# Side-chain edits in an antibody Fv modelled against a glyoxalase

## The starting design

The starting design is an antibody Fv that sits across helices and neighbouring loops of its target, a glyoxalase from Actinomycetes. All structures and all gains or losses in binding described here come from computation and have not been checked by experiment.

Target: MAIGELHDVVFDCPDPDALAEFYRQLVGGEILDSDGHWTTLATPRGRVSFQRVDDYSPPKWPGQEHPQQIHLDVKVANLDESEPLVLELGATRLDGAPNGFRVYADPAGHPFCLVTS

Starting design: VH: EVQLVQSGAEVKKPGESLKISCKGSGYIFTLFAIGWVRQMPGKGLEWMGMIKPYSDKIYYSEKFKVQVTISADKSISTAYLQWSSLKASDTAMYYCARIYVGVTVYMDYWGQGTLVTVSS VL: DIVMTQTPLSLSVTPGQPASISCRSSQSLLKSNGNAPLHWYLQKPGQSPQLLIYEVSNRFSGVPDRFSGSGSGTDFTLKISRVEAEDVGVYYCMQMSFESSTFGQGTKVEIK

Predicted structure:
């Protein structure tokens, strides 16, 4: 029996409401609370929350100087059809030549992947 | 294609009210902020303030904080700049601009400008 | 308030020659990530301003590679490697955040 339940996955960012809206467009869901320092997005697969960090410094990708420690995989039907839509939301293509996924940065600089399987 | 279309030129008298508009199209309005910039005749650019339609928060420069009202209507992708009582010194060109909100913030696309003339 | 000071305020350039515009802030714009929220805009005669460079050195989409930005802390520079007739107008530097945003005075660039 587990000690507790997963409640949130939390992103650090400069603007919680802006990043929450980005992920709402990307993965769906409903924005619950927003107080300028914390915003929660309730997705079909769980809660993702966004915490304001002043003087924010994004992870650098690739490499280990300022590495990301975790990232999201976002399942899509087709990478070529999804890419222009994701870029229109404000994401930036990073890299990711291997078959079956591509790597992007969200507007706050967090790497995430589009995957098909 | 991203477009910001502003309402037409205005000729007003001192003491009159005015509300000018900036309609965004070709993008998701709630993903970006909207800023307002003044340019007095023959002068440089002045920052007035911005609105975040996604959170309804408004930030004014101190100079303009009590002189204008910034607002937005998300349902029609439109931002507004409003005066309750115009002065002759409000004669200027007013630009709106879309603001990318990322690691930093910056204006990426601009409206065509609205010329406001206030004369007695 | 952060004051942004541009030099020169006016610049007359022979076509094909380089141009350089300086922008100095009254306090450091350096962020923890080593970058700064310092941007460059061009207003061509009779037109709205347009973004050239964001975050010190990044060219916006469609901006020719003859434009480059550099600098750190309080001192920033926009360079045009070879001025063309279409580059005439007023160039503004700007520091920008939700809490504070300030334009420089502008630098008018003309062709001799």
């Amino acid at each position: 029996m587990a000690i507790g339940e997963l409640h949130d996955v939390v992103f650090d960012c400069p603007d919680p409401d802006a990043l929450a809206e980005f992920y709402r467009q990307l993965v769906g869901g409903e924005i619950l609370d927003s107080d300028g320092h914390w915003t929660t997005l309730a997705t079909p697969r769980g809660r993702v929350s966004f915490q304001r960090v002043d003087d924010y410094s994004p992870p650098k990708w690739p490499g280990q100087e300022h590495p990301q420690q975790i990232h999201l995989d976002v399942k899509v039907a087709n990478l070529d059809e999804s890419e222009p839509l994701v870029l229109e939301l404000g994401a930036t293509r990073l890299d990711g030549a291997p078959n079956g996924f591509r790597v992007y940065a969200d507007p706050a600089g967090h790497p995430f992947c589009l995957v098909t399987s | 294609e991203v477009q910001l279309v502003q309402s037409g030129a205005e000729v007003k008298k001192p003491g009159e009210s005015l509300k000018i508009s900036c309609k965004g199209s070709g993008y998701i309005f709630t993903l970006f902020a909207i800023g307002w910039v003044r340019q007095m005749p023959g002068k440089g650019l002045e920052w007035m303030g911005m609105i975040k339609p996604y959170s309804d928060k408004i930030y004014y420069s101190e100079k303009f904080k009590v002189q204008v009202t910034i607002s937005a209507d998300k349902s029609i992708s439109t931002a507004y700049l409003q005066w309750s009582s115009l002065k002759a010194s409000d004669t200027a060109m007013y630009y709106c601009a879309r603001i990318y909100v990322g690691v930093t913030v910056y204006m990426d696309y601009w409206g065509q400008g609205t010329l406001v003339t206030v004369s007695s | 308030d952060i004051v942004m000071t541009q030099t020169p305020l006016s610049l007359s350039v022979t076509p094909g020659q380089p141009a350089s515009i300086s922008c100095r802030s009254s306090q450091s714009l350096l962020k923890s990530n080593g970058n700064a929220p310092l941007h460059w805009y061009l207003q061509k005669p009779g037109q709205s301003p347009q973004l050239l460079i964001y975050e010190v050195s990044n060219r916006f989409s469609g901006v020719p590679d003859r434009f480059s930005g550099s600098g750190s802390g309080t001192d920033f520079t926009l360079k045009i490697s070879r001025v063309e007739a279409e580059d005439v107008g007023v160039y503004y530097c700007m520091q920008m955040s939700f809490e504070s945003s300030t334009f420089g005075q502008g630098t008018k660039v003309e062709i001799k």

Residues are numbered sequentially along each chain. In CDR-H1, heavy Ile28, Thr30 and Leu31 lie against a helical patch formed by target Glu21, Phe22, Gln25 and Leu89. In CDR-H2, heavy Lys52 forms a salt bridge with target Asp15, while heavy Tyr54 and Ser55 rest on the same acidic stretch. CDR-H3 contributes heavy Tyr100, Val101 and Val103. Light Ser32 and Asn33 meet the target loop from Asp55 to Pro58, and light Glu99 pairs with target Arg52.

## CDR-H3 and CDR-L1 around target Pro58

Design 1, heavy V103Y, is predicted to bind far more weakly than the starting design. The valine, in CDR-H3, nestles against target Pro58 and Ala108, and its backbone hydrogen-bonds to that of target Pro107. With tyrosine, no reliable binding arrangement emerges. The close approach of the backbones probably leaves too little room for an aromatic ring, and valine stays.

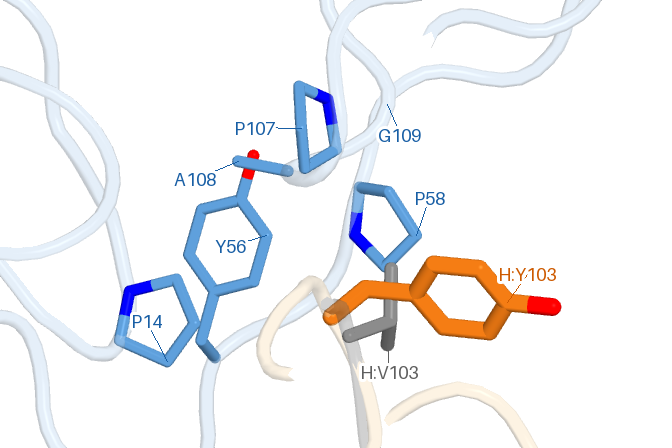
Heavy V103Y, with the old side chain in gray, the new one in orange and target residues, including Pro58, Pro107 and Ala108, in blue. The close-ups each come from a single predicted structure, whose polar contacts are dashed; only those that persist from model to model count as bonds in the text.

Design 2 makes the edit light N33S, and predicted affinity is higher. The asparagine in CDR-L1 touches target Ser57 and Pro58, whereas serine reaches only Ser57. The lost contact does not itself explain the gain, but a shorter polar side chain may fit more easily beside this loop. The edit is carried forward.

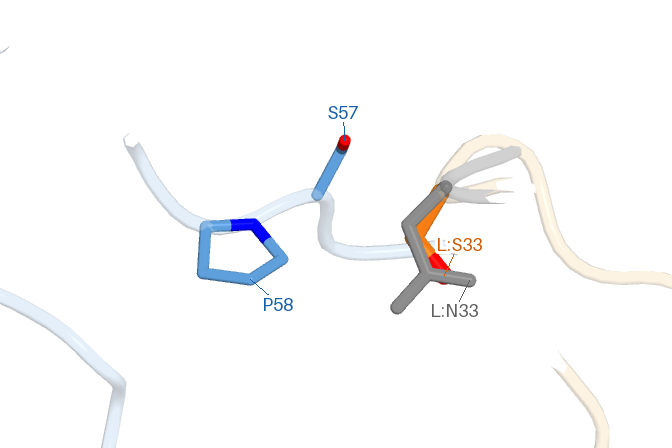
Light N33S beside target Ser57 and Pro58.

## The heavy-chain loops along the target's acidic patch and helices

In design 3, heavy S55N is predicted to stabilize the complex. The serine in CDR-H2 simply rests against target Asp17, and asparagine keeps that contact while adding a hydrogen bond to it. An amide is a good donor for a carboxylate, and its extra reach plausibly accounts for the gain. The best design so far now carries light N33S and heavy S55N.

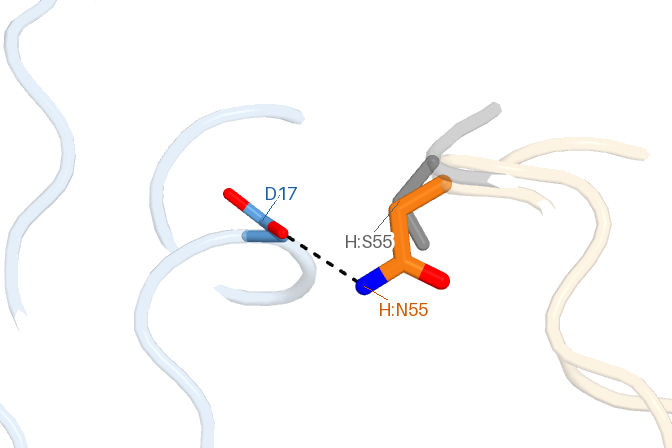
Heavy S55N beside target Asp17.

Design 4 introduces heavy G102M, which is predicted to be very harmful. This CDR-H3 glycine only grazes target Pro14 and Pro107, and the methionine variant cannot be placed on the target with confidence. Glycine may be needed because there is no space for a large side chain, or because the loop adopts a backbone shape that other residues resist. The edit is dropped.

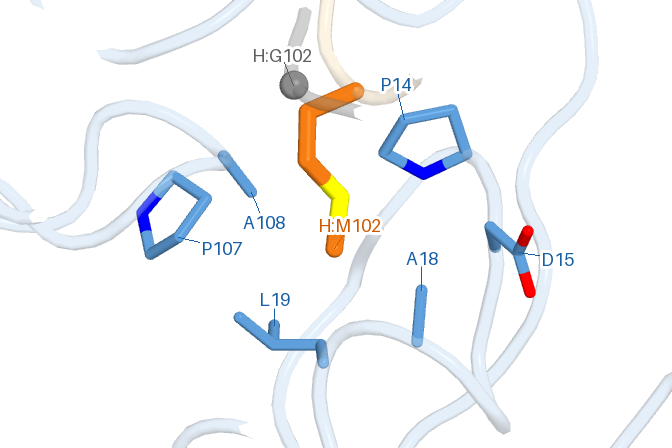
Heavy G102M among target residues including Pro14, Asp15, Ala18 and Pro107.

Heavy Y27H, in design 5, is predicted to be harmless but of no clear benefit. Neither tyrosine nor histidine makes a lasting contact with the target from this CDR-H1 position, which is consistent with the exchange of rings mattering little. Tyrosine is retained.

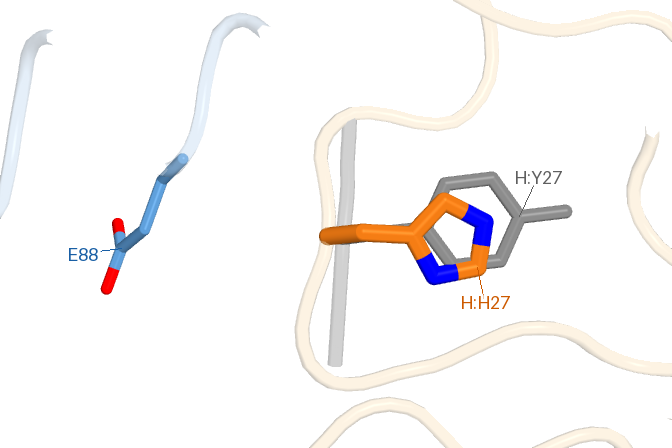
Heavy Y27H with target Glu88.

With heavy Y54L, design 6 has much lower predicted affinity than the best design so far. The CDR-H2 tyrosine hydrogen-bonds to target Asp15 and lies across Asp15, Asp17 and Ala18. Leucine touches target Asp17 and Glu21 instead, and the neighbouring heavy Asn55 loses its packing against Asp17. This acidic surface appears to suit a flat ring with a hydroxyl donor better than a purely aliphatic group, so tyrosine stays.

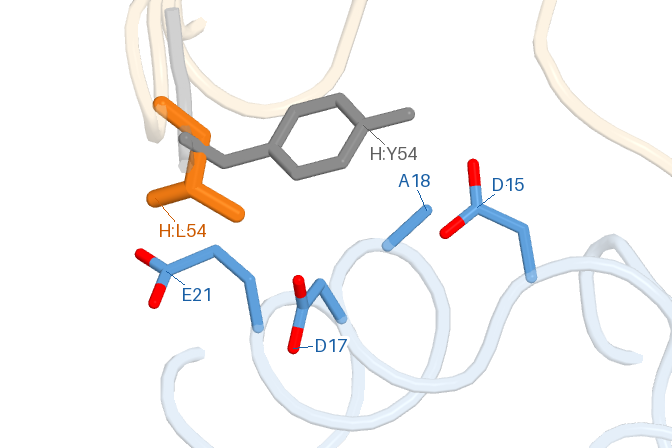
Heavy Y54L with target Asp15, Asp17, Ala18 and Glu21.

## CDR-H3 against target Gly90 and Pro107

Design 7, heavy Y100T, is predicted to bind more weakly. In the best design so far, the tyrosine hydrogen-bonds to the backbone of target Gly90 and leans on both Gly90 and Pro107. Threonine holds no persistent contact with the target, and heavy Val101 also loses its contact with target Asp15. Although threonine has a hydroxyl, it is probably too short to deliver it to the same place. The edit is not kept.

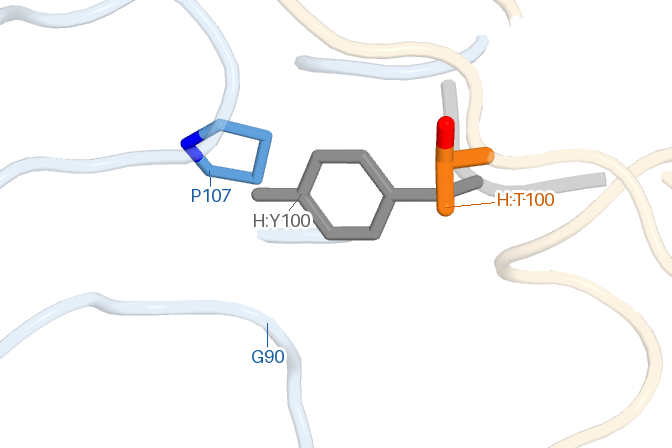
Heavy Y100T with target Gly90 and Pro107.

In design 8, heavy Y100L is predicted to destabilize the complex greatly. Leucine fails to engage target Gly90 or Pro107 steadily, and heavy Tyr54 no longer packs against target Asp15. Hydrophobic bulk alone seems unable to replace a long ring with a polar tip, and the disturbance appears to spread to CDR-H2. Tyrosine remains.

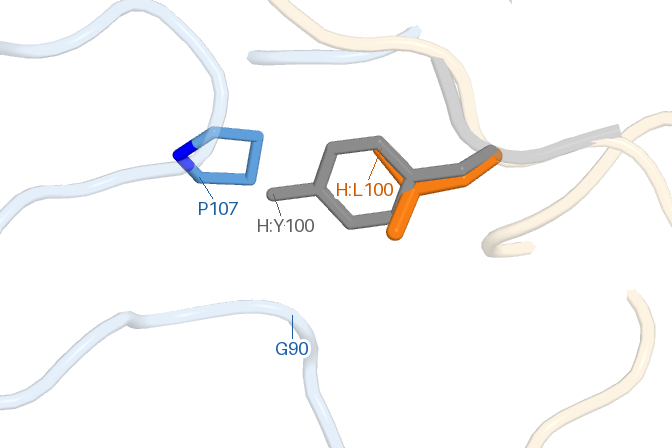
Heavy Y100L near target Gly90 and Pro107.

Design 9 carries heavy Y100P and is far inferior by the score. No dependable model of the complex is obtained, so the new contacts are unknown. Proline lacks the aromatic ring and hydroxyl that tyrosine presents to the target, and its constrained backbone may also reshape CDR-H3. The edit is discarded.

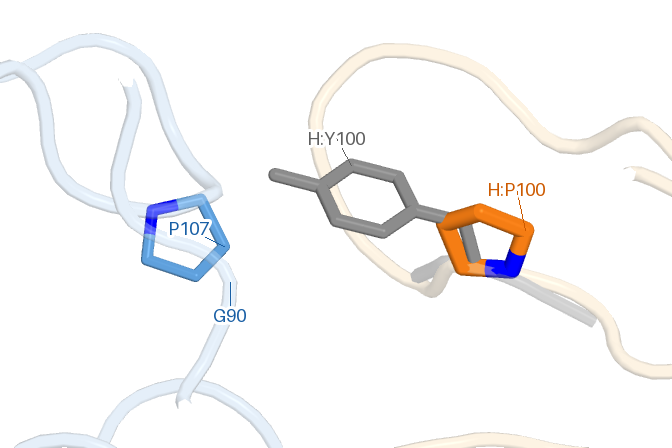
Heavy Y100P alongside target Gly90 and Pro107.

For design 10, heavy V103L, predicted affinity is much lower. Valine at this stage fits against target Tyr56, Pro58 and Ala108. Leucine preserves the backbone hydrogen bond to target Pro107 and the contacts with Tyr56 and Pro58, but loses Ala108, while heavy Tyr54 loses its packing against target Asp15. Taken with heavy V103Y, this suggests a site shaped for a compact side chain, where even one added carbon is costly. Valine is retained.

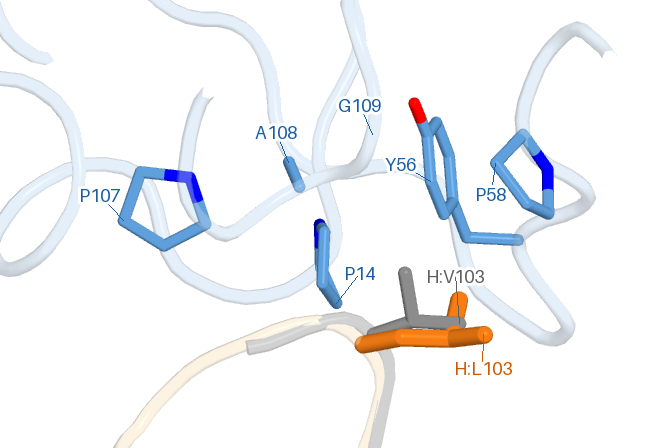
Heavy V103L among target residues including Tyr56, Pro58, Pro107 and Ala108.

## CDR-L1 along the target's Asp55 loop

Design 11 brings in light K31M and leaves predicted affinity about the same. Lysine only brushes target Asp55, and methionine is similarly peripheral to target Asp55 and Tyr56. The lysine forms no steady salt bridge despite the nearby carboxylate, which may be why its charge is dispensable. The best design so far is unchanged.

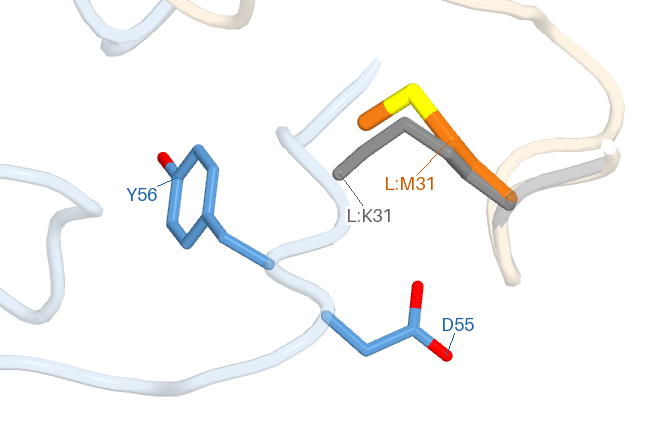
Light K31M beside target Asp55 and Tyr56.

The edit in design 12, light S32H, is predicted to be harmful. Serine hydrogen-bonds to target Asp55 through both its backbone and its side chain. Histidine keeps the backbone bond but trades the side-chain bond for packing against target Ser57. A small hydroxyl well placed beside an aspartate is apparently worth more than the ring's added surface, and serine stays.

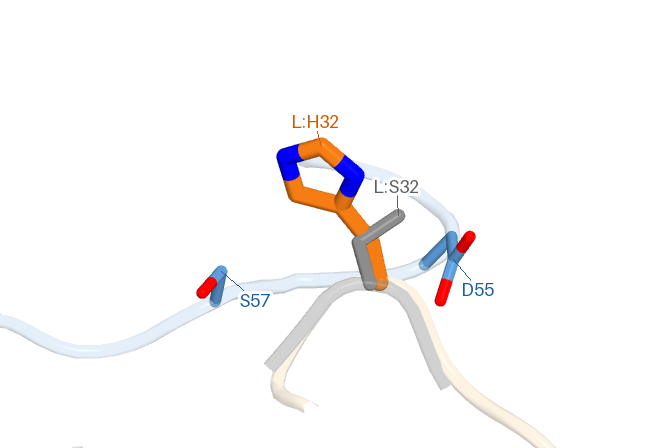
Light S32H with target Asp55 and Ser57.

Design 13, light S33Y, is inferior by the score to the best design so far. Serine touches only target Ser57, whereas tyrosine extends over target Ser57, Pro58, Lys60 and His66. The broader contact does not account for the loss. Since serine also outperforms the original asparagine, larger side chains may crowd the meeting of the two loops. Serine is kept.

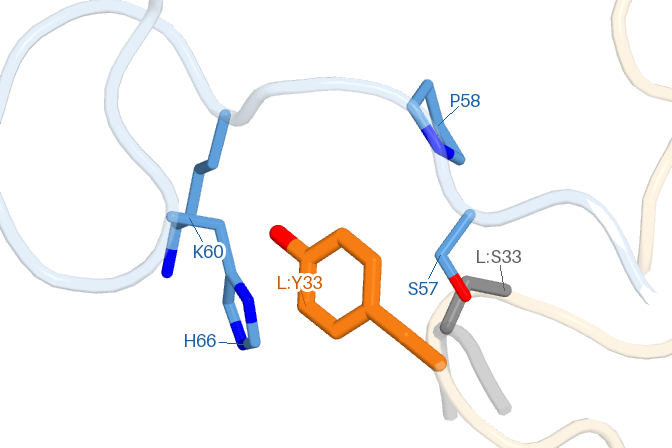
Light S33Y with target Ser57, Pro58, Lys60 and His66.

## The base and flank of CDR-H3

Design 14, with heavy M107F, is predicted to bind more tightly. Neither methionine nor phenylalanine has a sustained target contact from this position at the base of CDR-H3. Elsewhere, however, heavy Tyr54 gains a contact with target Glu21, and light Phe98 in CDR-L3 gains one with target Pro14. The effect is probably indirect, with the rigid ring perhaps adjusting the packing beneath the binding loops. The edit joins light N33S and heavy S55N in the best design so far.

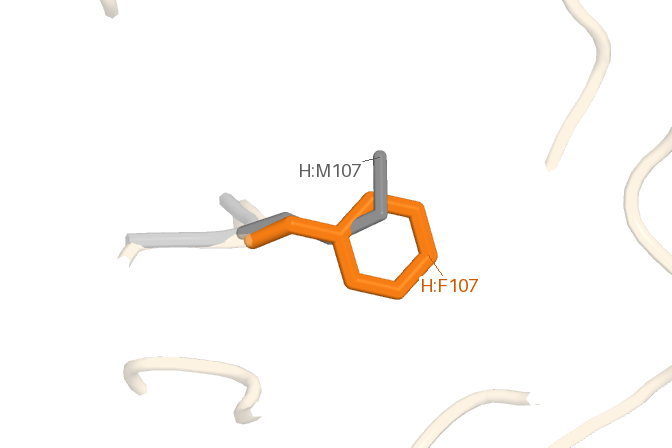
Heavy M107F, with no target residue close enough to be drawn.

On this background, design 15 adds heavy Y100Q, which is predicted to be strongly destabilizing. Glutamine makes only a glancing contact with target Pro107 and does not reproduce the tyrosine's hydrogen bond to target Gly90. The contact of light Phe98 with target Pro14 also disappears. A flexible donor seems a poor substitute for one held on a rigid ring, and the edit is dropped.

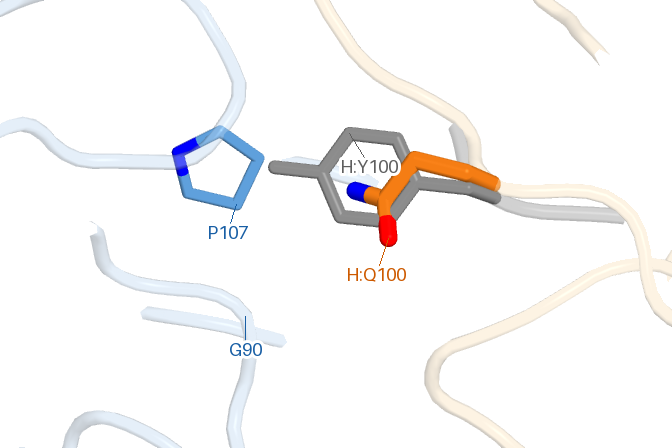
Heavy Y100Q with target Gly90 and Pro107.

Heavy Y100D, in design 16, is predicted to be very harmful. Where tyrosine spans target Gly90 and Pro107, the aspartate variant yields no trustworthy placement from which to read contacts. Aspartate is short and normally cannot donate a side-chain hydrogen bond, and its charge may be unwelcome on this acidic face of the target. Tyrosine is again retained.

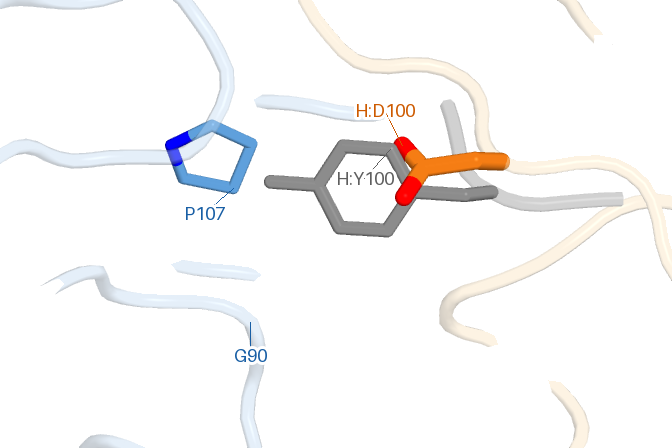
Heavy Y100D near target Gly90 and Pro107.

## CDR-H2 at target Asp17

Design 17, heavy N55R, is predicted to bind far more weakly than the best design so far. Asparagine touches and hydrogen-bonds to target Asp17. Arginine also touches Asp17, forms a salt bridge with it and reaches target Ser34 with a hydrogen bond. These apparently favorable contacts do not explain the result, although ordering and desolvating a long charged side chain may cost more than they return. Asparagine stays.

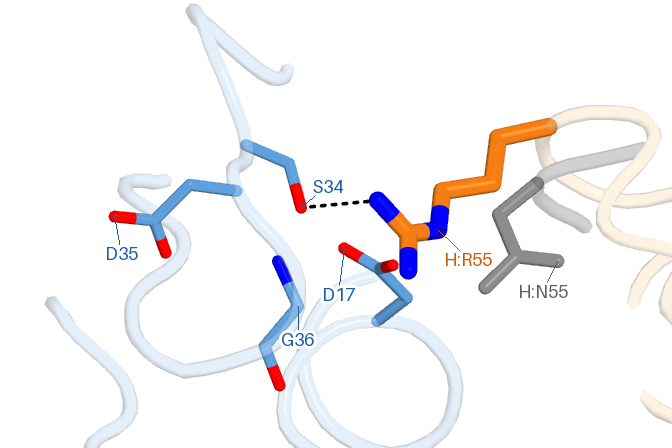
Heavy N55R with target Asp17, Ser34, Asp35 and Gly36.

## The whole interface

The best design overall is design 14, which combines light N33S, heavy S55N and heavy M107F. It is far superior to the starting design by the score, and its interface is predicted with confidence.

Final design: VH: EVQLVQSGAEVKKPGESLKISCKGSGYIFTLFAIGWVRQMPGKGLEWMGMIKPYNDKIYYSEKFKVQVTISADKSISTAYLQWSSLKASDTAMYYCARIYVGVTVYFDYWGQGTLVTVSS VL: DIVMTQTPLSLSVTPGQPASISCRSSQSLLKSSGNAPLHWYLQKPGQSPQLLIYEVSNRFSGVPDRFSGSGSGTDFTLKISRVEAEDVGVYYCMQMSFESSTFGQGTKVEIK

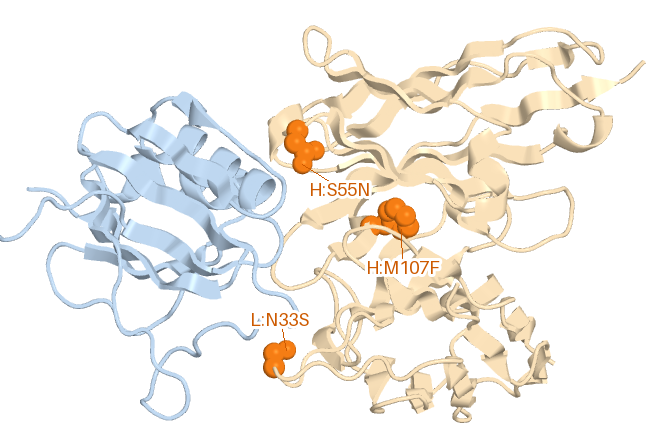
The final complex, with the target in pale blue, the binder in pale orange and the side chains that differ from the start as orange spheres.

The predictions favor a binder that meets this target's acidic residues with hydrogen-bond donors of suitable length. Heavy Tyr54 and Lys52 serve target Asp15, heavy Asn55 serves target Asp17, and light Ser32 serves target Asp55. Heavy Ile28, Thr30, Leu31 and Val101 cover the helical surface, though, like heavy Lys52, they are not tested by any edit.

In CDR-H3, the predictions favor tyrosine at heavy position 100 to reach the backbone of target Gly90, glycine at heavy 102, and a compact valine at heavy 103 between target Pro58 and Ala108. They also favor phenylalanine at heavy 107, behind the interface, and a small serine at light 33. Heavy 27 and light 31 each tolerate the one edit tried.

The changes to avoid, on these predictions, are added bulk at heavy 102 and 103 or light 32 and 33, loss of the tyrosine at heavy 54 or 100, and arginine at heavy 55. Against this surface, a wider footprint or a new salt bridge does not by itself raise predicted affinity, and the fit of each side chain appears to matter more.